# Designing a minibinder for biotin carboxyl carrier protein

The target is the biotin carboxyl carrier protein of acetyl-CoA carboxylase from Erysipelothrix.

Target sequence: MNIDDIKQLIDILETSGLESLTYKNQDFEIALQKPVTNTFIPSPSAPAVIAPVNPEPTSATNAMTSPLVGVYYSKPSPDAPEFVKVGQTVKVGDILCIIEAMKVMNEIKATQAGVVKEIYVSEGATVDFDQPLFVIE

Starting binder: SPHFSAARAAERERRRRELLREMARIAMLFAYLLAERSGEPENWEAQFEREGDVIRVYLFRRDKNGNLVPKYRIEIRLLPPPQ

Backbone model:
Amino acid sequence: MNIDDIKQLIDILETSGLESLTYKNQDFEIALQKPVTNTFIPSPSAPAVIAPVNPEPTSATNAMTSPLVGVYYSKPSPDAPEFVKVGQTVKVGDILCIIEAMKVMNEIKATQAGVVKEIYVSEGATVDFDQPLFVIE
Amino acid sequence: SPHFSAARAAERERRRRELLREMARIAMLFAYLLAERSGEPENWEAQFEREGDVIRVYLFRRDKNGNLVPKYRIEIRLLPPPQ
């Protein structure tokens, strides 16, 4: 899928009056969606009203990885405190860092609650796709 | 043969990671092009997430008061290989 294909999908979405568009090939499916009436994106939480799932030991690697290539920032600005430190307790949705790519700031949020056990990257370092960033246990 | 099965599993995992990397590139290009189309790309922010074989991007525009206004959600899901 090249840049011209991406431009065509954007043009279709923006000129059609559609609120959403789906594209699928043999490898992956892309869904594009506009918010309805400036409504925030719904939280993915669902209440568990049933007995807990069978306890399963966490595998050896609990590392959160980078979803993209970019530059790592531990702070929202040079003068601000770090988003998180080793030993800090975090909840699902807490901002852990920013990865800047193509002048766009990308907030990385915790996908699980727990204590930050390790931070593998230094301020201003370049990170690769799927590179380990944090261990949260 | 178990060593042929292990080699095929490693090849499938390598292909999976290559596809996820391409999907992340595609998602980043969507975010970039949407921000550029607005005429004010410096006022846009993105939140990238990965959950297994799914990459999600939430794209926001900063208004004059600094509030983030949601503008787009992009989801790219890796499909299982054909059987």

All structures and binding effects described here are computed predictions, not measurements.

## The binder's helix and strands

Trial 1 makes R15K, R17M and F48Y in the starting binder. The two arginines form salt bridges with target D27 and D130, respectively, while F48 rests on target L68 and N106. The variant scores level with the start, which remains the current lead. K15 loses its contact, M17 lies against target D130, and Y48 shifts to target P67. Neither salt bridge seems essential.

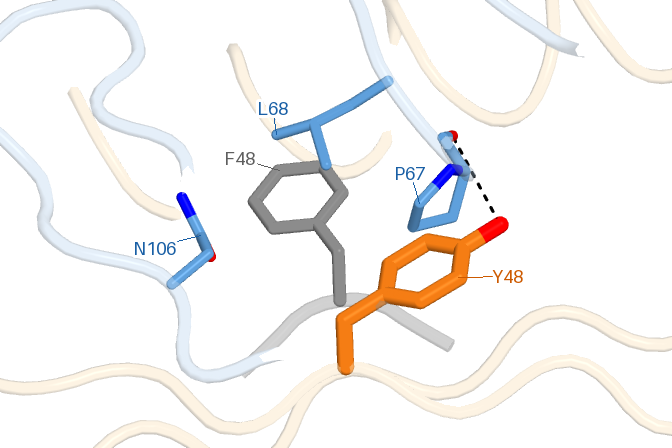
F48Y, with the old side chain gray, the new one orange, and target P67, L68 and N106 blue. Throughout, dashed lines are the polar contacts of just the one model drawn; a bond that most other predictions lack is treated as absent in the text.

Trial 2 changes the third strand with Y72W, I74K and L78M. Y72 touches target L13 and K34 and hydrogen-bonds to target E14; I74 meets target L32; L78 grazes target D27 and F28. The result scores far below the current lead, and no reliable bound arrangement emerges. Placing a charged lysine against leucine may contribute, as may tryptophan's bulk.

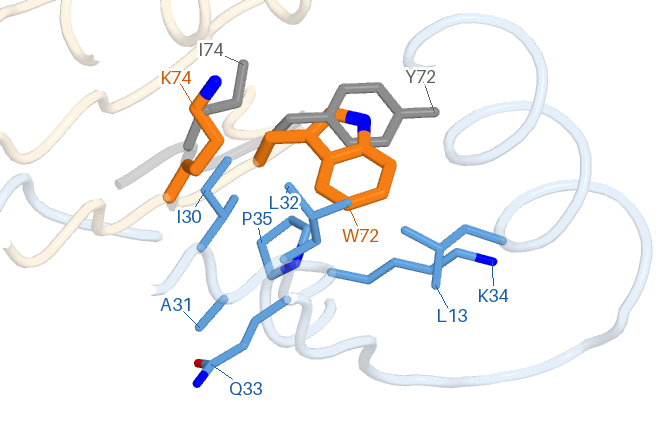
Y72W and I74K near target L13, L32 and K34.

Trial 3 pairs E18R and L29M on the helix. E18 has no stable partner, and L29 touches target I6. The design scores about the same. R18 remains free and M29 keeps the contact, suggesting that either nonpolar side chain serves at position 29.

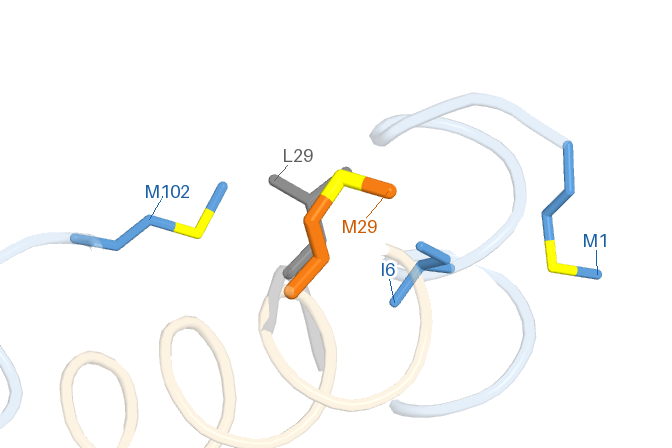
L29M beside target M1, I6 and M102.

Trial 4 introduces R15I, M23G and F30N. R15 pairs with target D27, M23 leans on target F28, and F30 nestles among target I6, L9, I10, I30 and L32. This combination scores below the current lead. The salt bridge disappears, G23 hardly reaches target F28, and N30 retains only target I6 and L32. Polar asparagine probably suits this hydrophobic pocket poorly, and glycine may also loosen the helix.

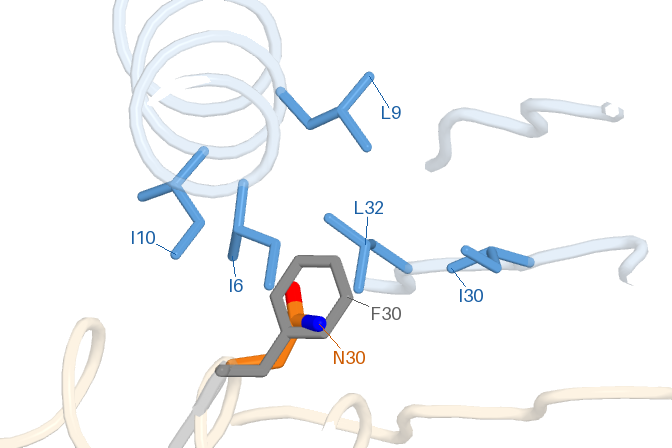
F30N among target I6, L9, I10, I30 and L32.

## The paired strands and the target's first helix

Trial 5 combines Y72L, E75F and P80T. Y72 reaches target L13, E14 and K34, E75 shares a backbone hydrogen bond with target A31, and loop residue P80 has no lasting contact. Scoring far above the current lead, this design replaces it, and all three mutations carry forward. L72 gives up the hydrogen bond to target E14 and settles along target L32, Q33 and K34. F75 keeps the backbone bond, and T80 stays free. Elsewhere, binder A24 moves from target F129 to L68, and binder M28 gains target V104. The smaller leucine may let the binder seat better, although its effect is not isolated.

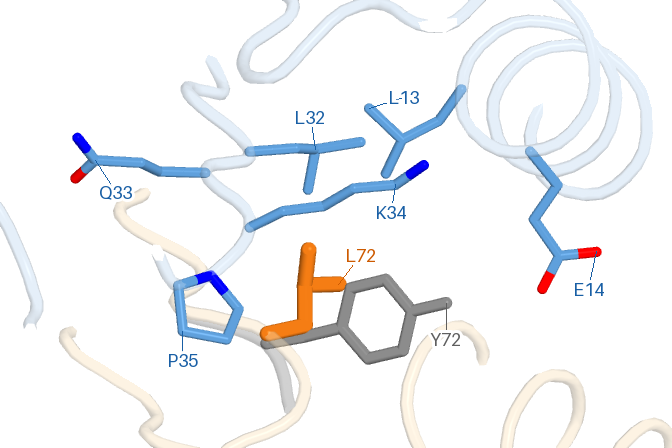
Y72L with target L13, E14, L32, Q33 and K34.

Trial 6 applies E49L, L72Y and F75R. E49 has no steady partner, L72 lines target L32 through K34, and F75 bonds to target A31. The variant scores far below the current lead. L49 stays free, Y72 recovers its hydrogen bond to target E14, and R75 adds a salt bridge with target E29. Binder A24 and M28 lose their recent gains. This reversal supports the idea that position 72 influences seating, and shows that added polar contacts need not improve a design.

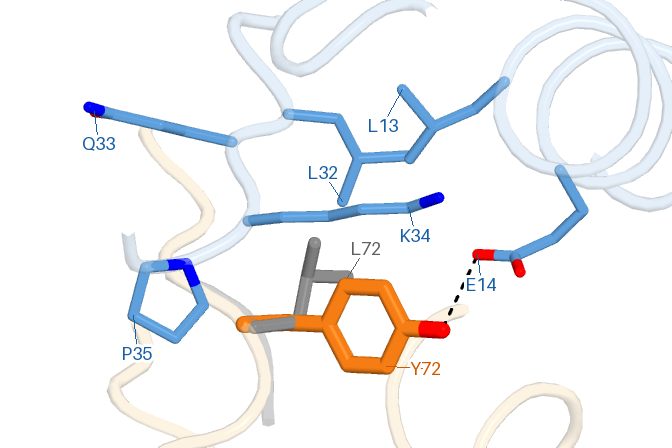
L72Y with target L13, E14, L32 and K34.

Trial 7 makes L33V and I74M. L33 contacts target I3, I6, K7 and I10, and I74 contacts target L32. The pair scores above the current lead, so both mutations are kept in subsequent trials. V33 releases target I6 but holds the others, while M74 stays on target L32. Binder R21 now reaches target V69, and binder Y32 reaches target I3. A shorter side chain and a more flexible one may refine the fit while keeping it hydrophobic.

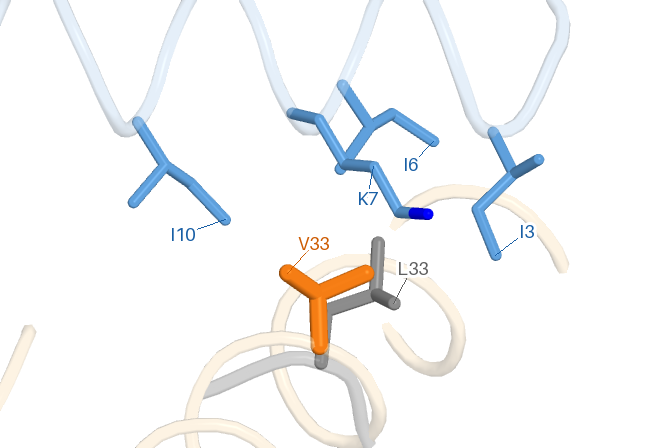
L33V against target I3, I6, K7 and I10.

Trial 8 tests R16S, A31L and K71F. R16 forms a salt bridge with target E56, A31 touches target V104, and K71 skims target K34, P35 and F40. Together they score far below the current lead. S16 loses the bridge, while L31 and F71 keep the same neighbors. Binder F48 also loses its backbone bond to target E107. The missing charge pair or crowding at position 31 could be responsible.

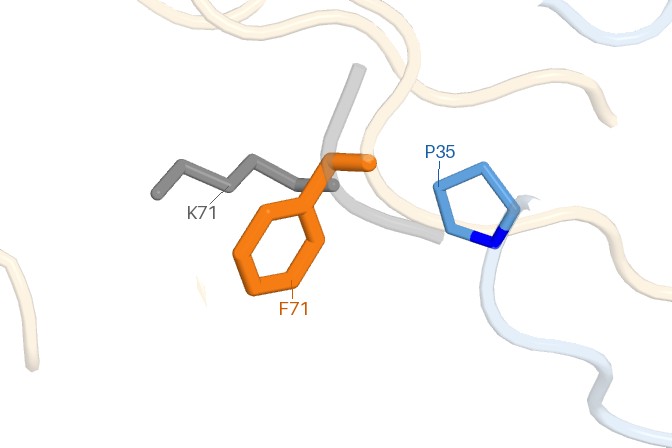
K71F near target P35.

In trial 9, E22V and E49M replace glutamates that only brush target M1 and K109, respectively. The design scores below the current lead. Neither replacement holds a contact, and binder R21, F48 and F60 lose their links to target V69, E107 and F40, respectively. The local contacts do not explain these wider changes.

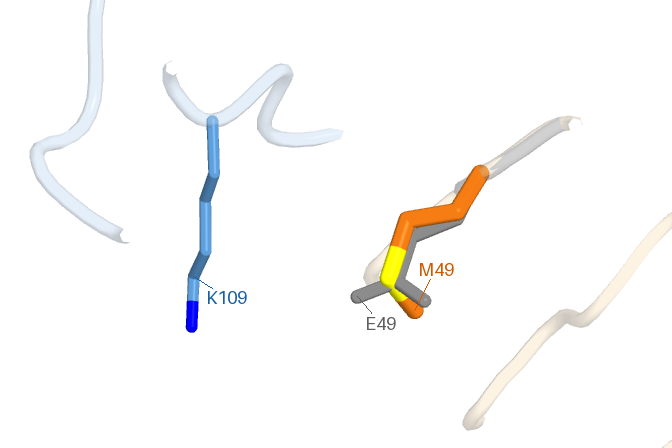
E49M near target K109.

## The hydrophobic pocket and the target's F129 loop

Trial 10 alters the helix through F30V, V33W and R37M. F30 fills the hydrophobic pocket, V33 meets target I3, K7 and I10, and R37 bridges to target D11 and E14. This variant scores far below the current lead and cannot be placed confidently on the target. An underfilled pocket, a crowded tryptophan and lost charge pairing are all plausible causes.

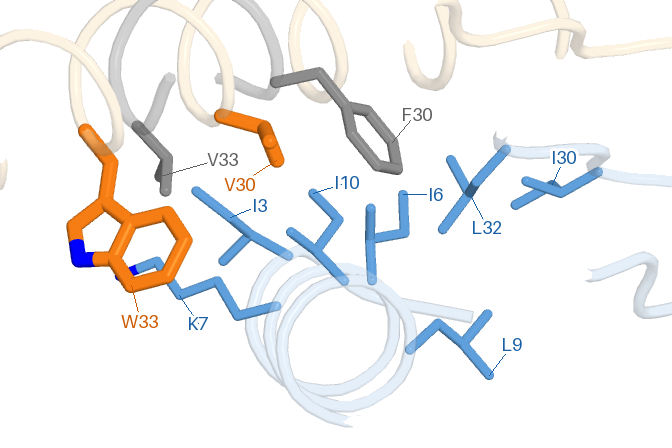
F30V and V33W with target I3, I6, K7, I10 and L32.

Trial 11 brings L20Q, R50N and Y58F. L20 and R50 touch target F129, R50 also pairs with target E56 and D130, and Y58 rests on target F40. The result scores far below the current lead. Q20 keeps its neighbor, N50 touches only target P67, and F58 disengages. Binder R21 also loses its bridge to target D128. This region probably favors positive charges alongside nonpolar cover for the target's aromatic ring.

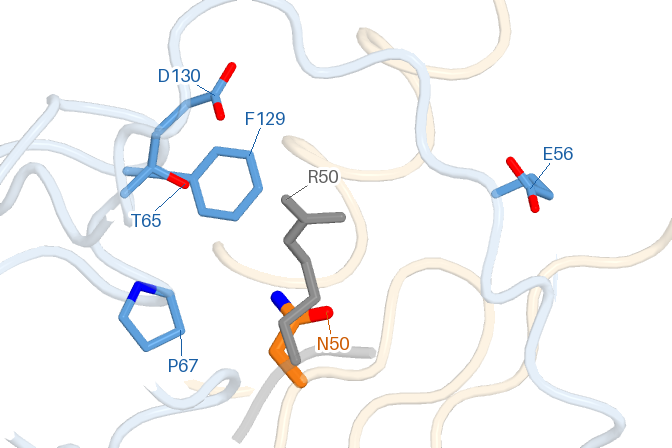
R50N with target E56, P67, F129 and D130.

Trial 12 couples R21F with F30V. R21 contacts target V69 and F129 and pairs with target D128, while F30 occupies the pocket. Against the current lead, the pair scores far below. F21 keeps only target F129, and V30 only target I6 and I10. Valine appears too short to span the pocket, though the lost salt bridge may matter too.

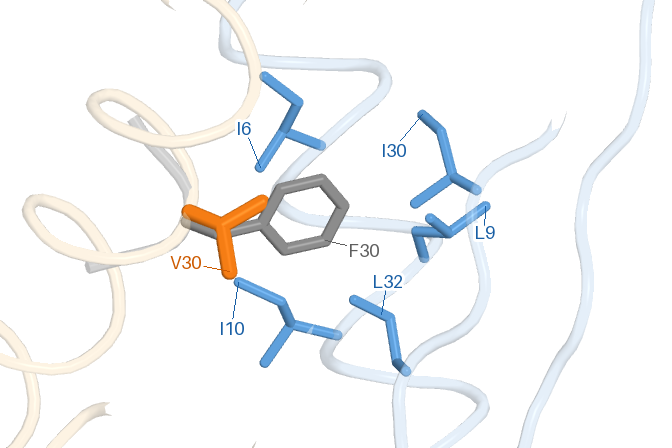
F30V among target I6, L9, I10, I30 and L32.

Trial 13 makes F30L in the pocket and P70N where proline touches target P35, N38, T39 and F40. It scores far below the current lead. L30 misses target L9 and I30, and N70 merely grazes target P35. Hydrophobicity alone may not replace phenylalanine's reach, but the loss of proline's packing is an equally possible explanation.

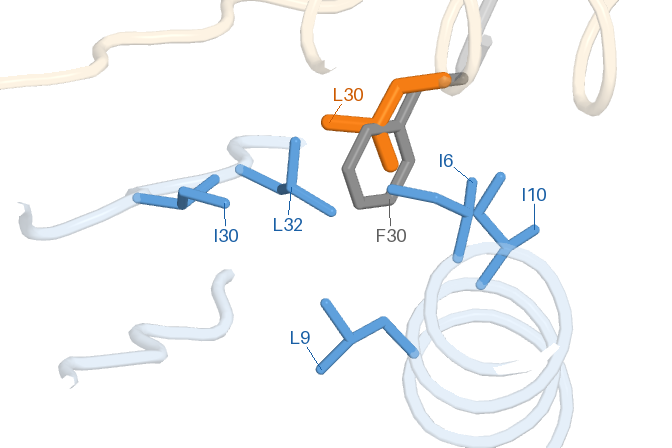
F30L among target I6, L9, I10, I30 and L32.

## The strands and the helix's flanks

Trial 14 introduces M23R, D53T and L72M. M23 touches target F28, D53 sits free in a loop, and L72 touches target L32. The combination scores far below the current lead. R23 keeps its neighbor, T53 stays free, and M72 adds target L13, Q33 and K34. However, binder R17 and R21 lose their salt bridges, and binder A24 meets target F129 again. Charge at position 23 or extra length at 72 may shift the seating.

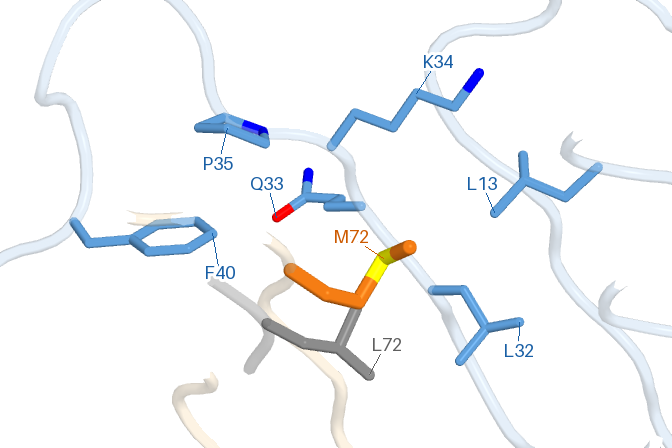
L72M with target L13, L32, Q33 and K34.

Trial 15 combines M28E, F30I and F75R. M28 spans target L68, A101, M102, V104 and N106, F30 fills the pocket, and F75 bonds to target A31. This design scores far below the current lead. E28 hydrogen-bonds to target N106 but loses target M102 and V104, I30 reaches only target I6, and R75 bridges to target E29. The new polar bonds apparently cannot repay the lost hydrophobic packing.

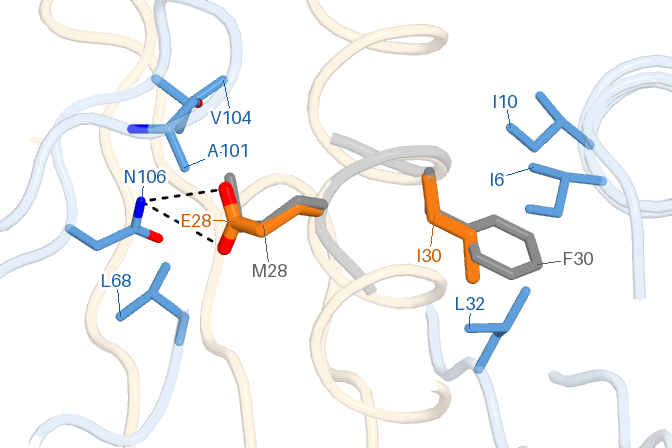
M28E and F30I with target I6, I10, L68, V104 and N106.

Trial 16 makes E13R and F48L. E13 has no stable contact, whereas F48 lies against target P67, L68 and N106 and shares a backbone bond with target E107. The variant scores on a par with the current lead and is not carried forward. R13 stays free, and L48 keeps only target P67 and L68, suggesting that a smaller nonpolar residue can suffice here.

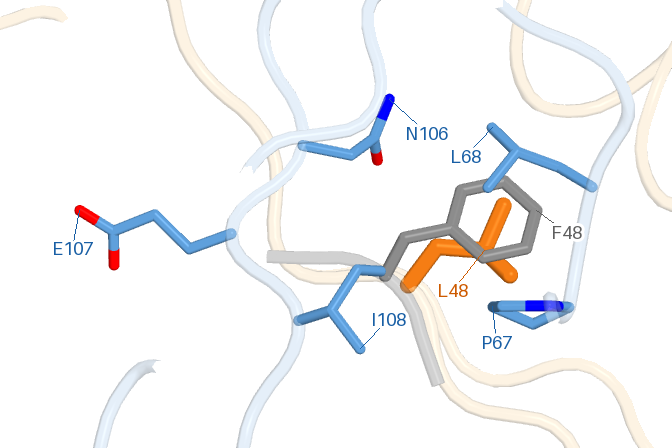
F48L beside target P67, L68, N106 and E107.

## The whole interface

The best design comes from trial 7. It carries L33V, Y72L, I74M, E75F and P80T, scores far above the start, and has a confidently predicted interface.

Final binder: SPHFSAARAAERERRRRELLREMARIAMLFAYVLAERSGEPENWEAQFEREGDVIRVYLFRRDKNGNLVPKLRMFIRLLTPPQ

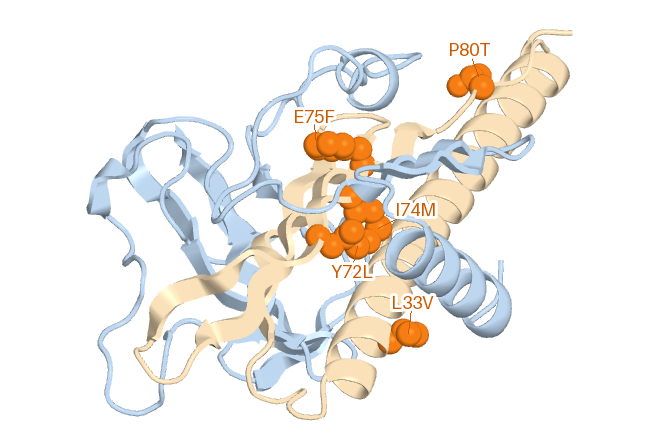
The final complex, with the target pale blue, the binder pale orange, and side chains that differ from the start as orange spheres.

The predictions favor a hydrophobic helix face beside a strand that pairs with the backbone of target E29, A31 and Q33. Binder F30 appears central: every variant replacing its large aromatic ring scores lower, although each also carries other mutations. Around it, the favored binder has methionines at 23, 28 and 74, small residues at 31 and 33, proline at 70 and leucine at 72. Binder L20 covers target F129, while arginines at binder positions 21, 37 and 50 meet acidic target residues. Binder positions 15, 17, 29 and 48 seem more tolerant.

The predictions disfavor shrinking binder F30, putting polar or charged groups into hydrophobic contacts, enlarging the small helix residues, and trading good packing for an extra hydrogen bond or salt bridge.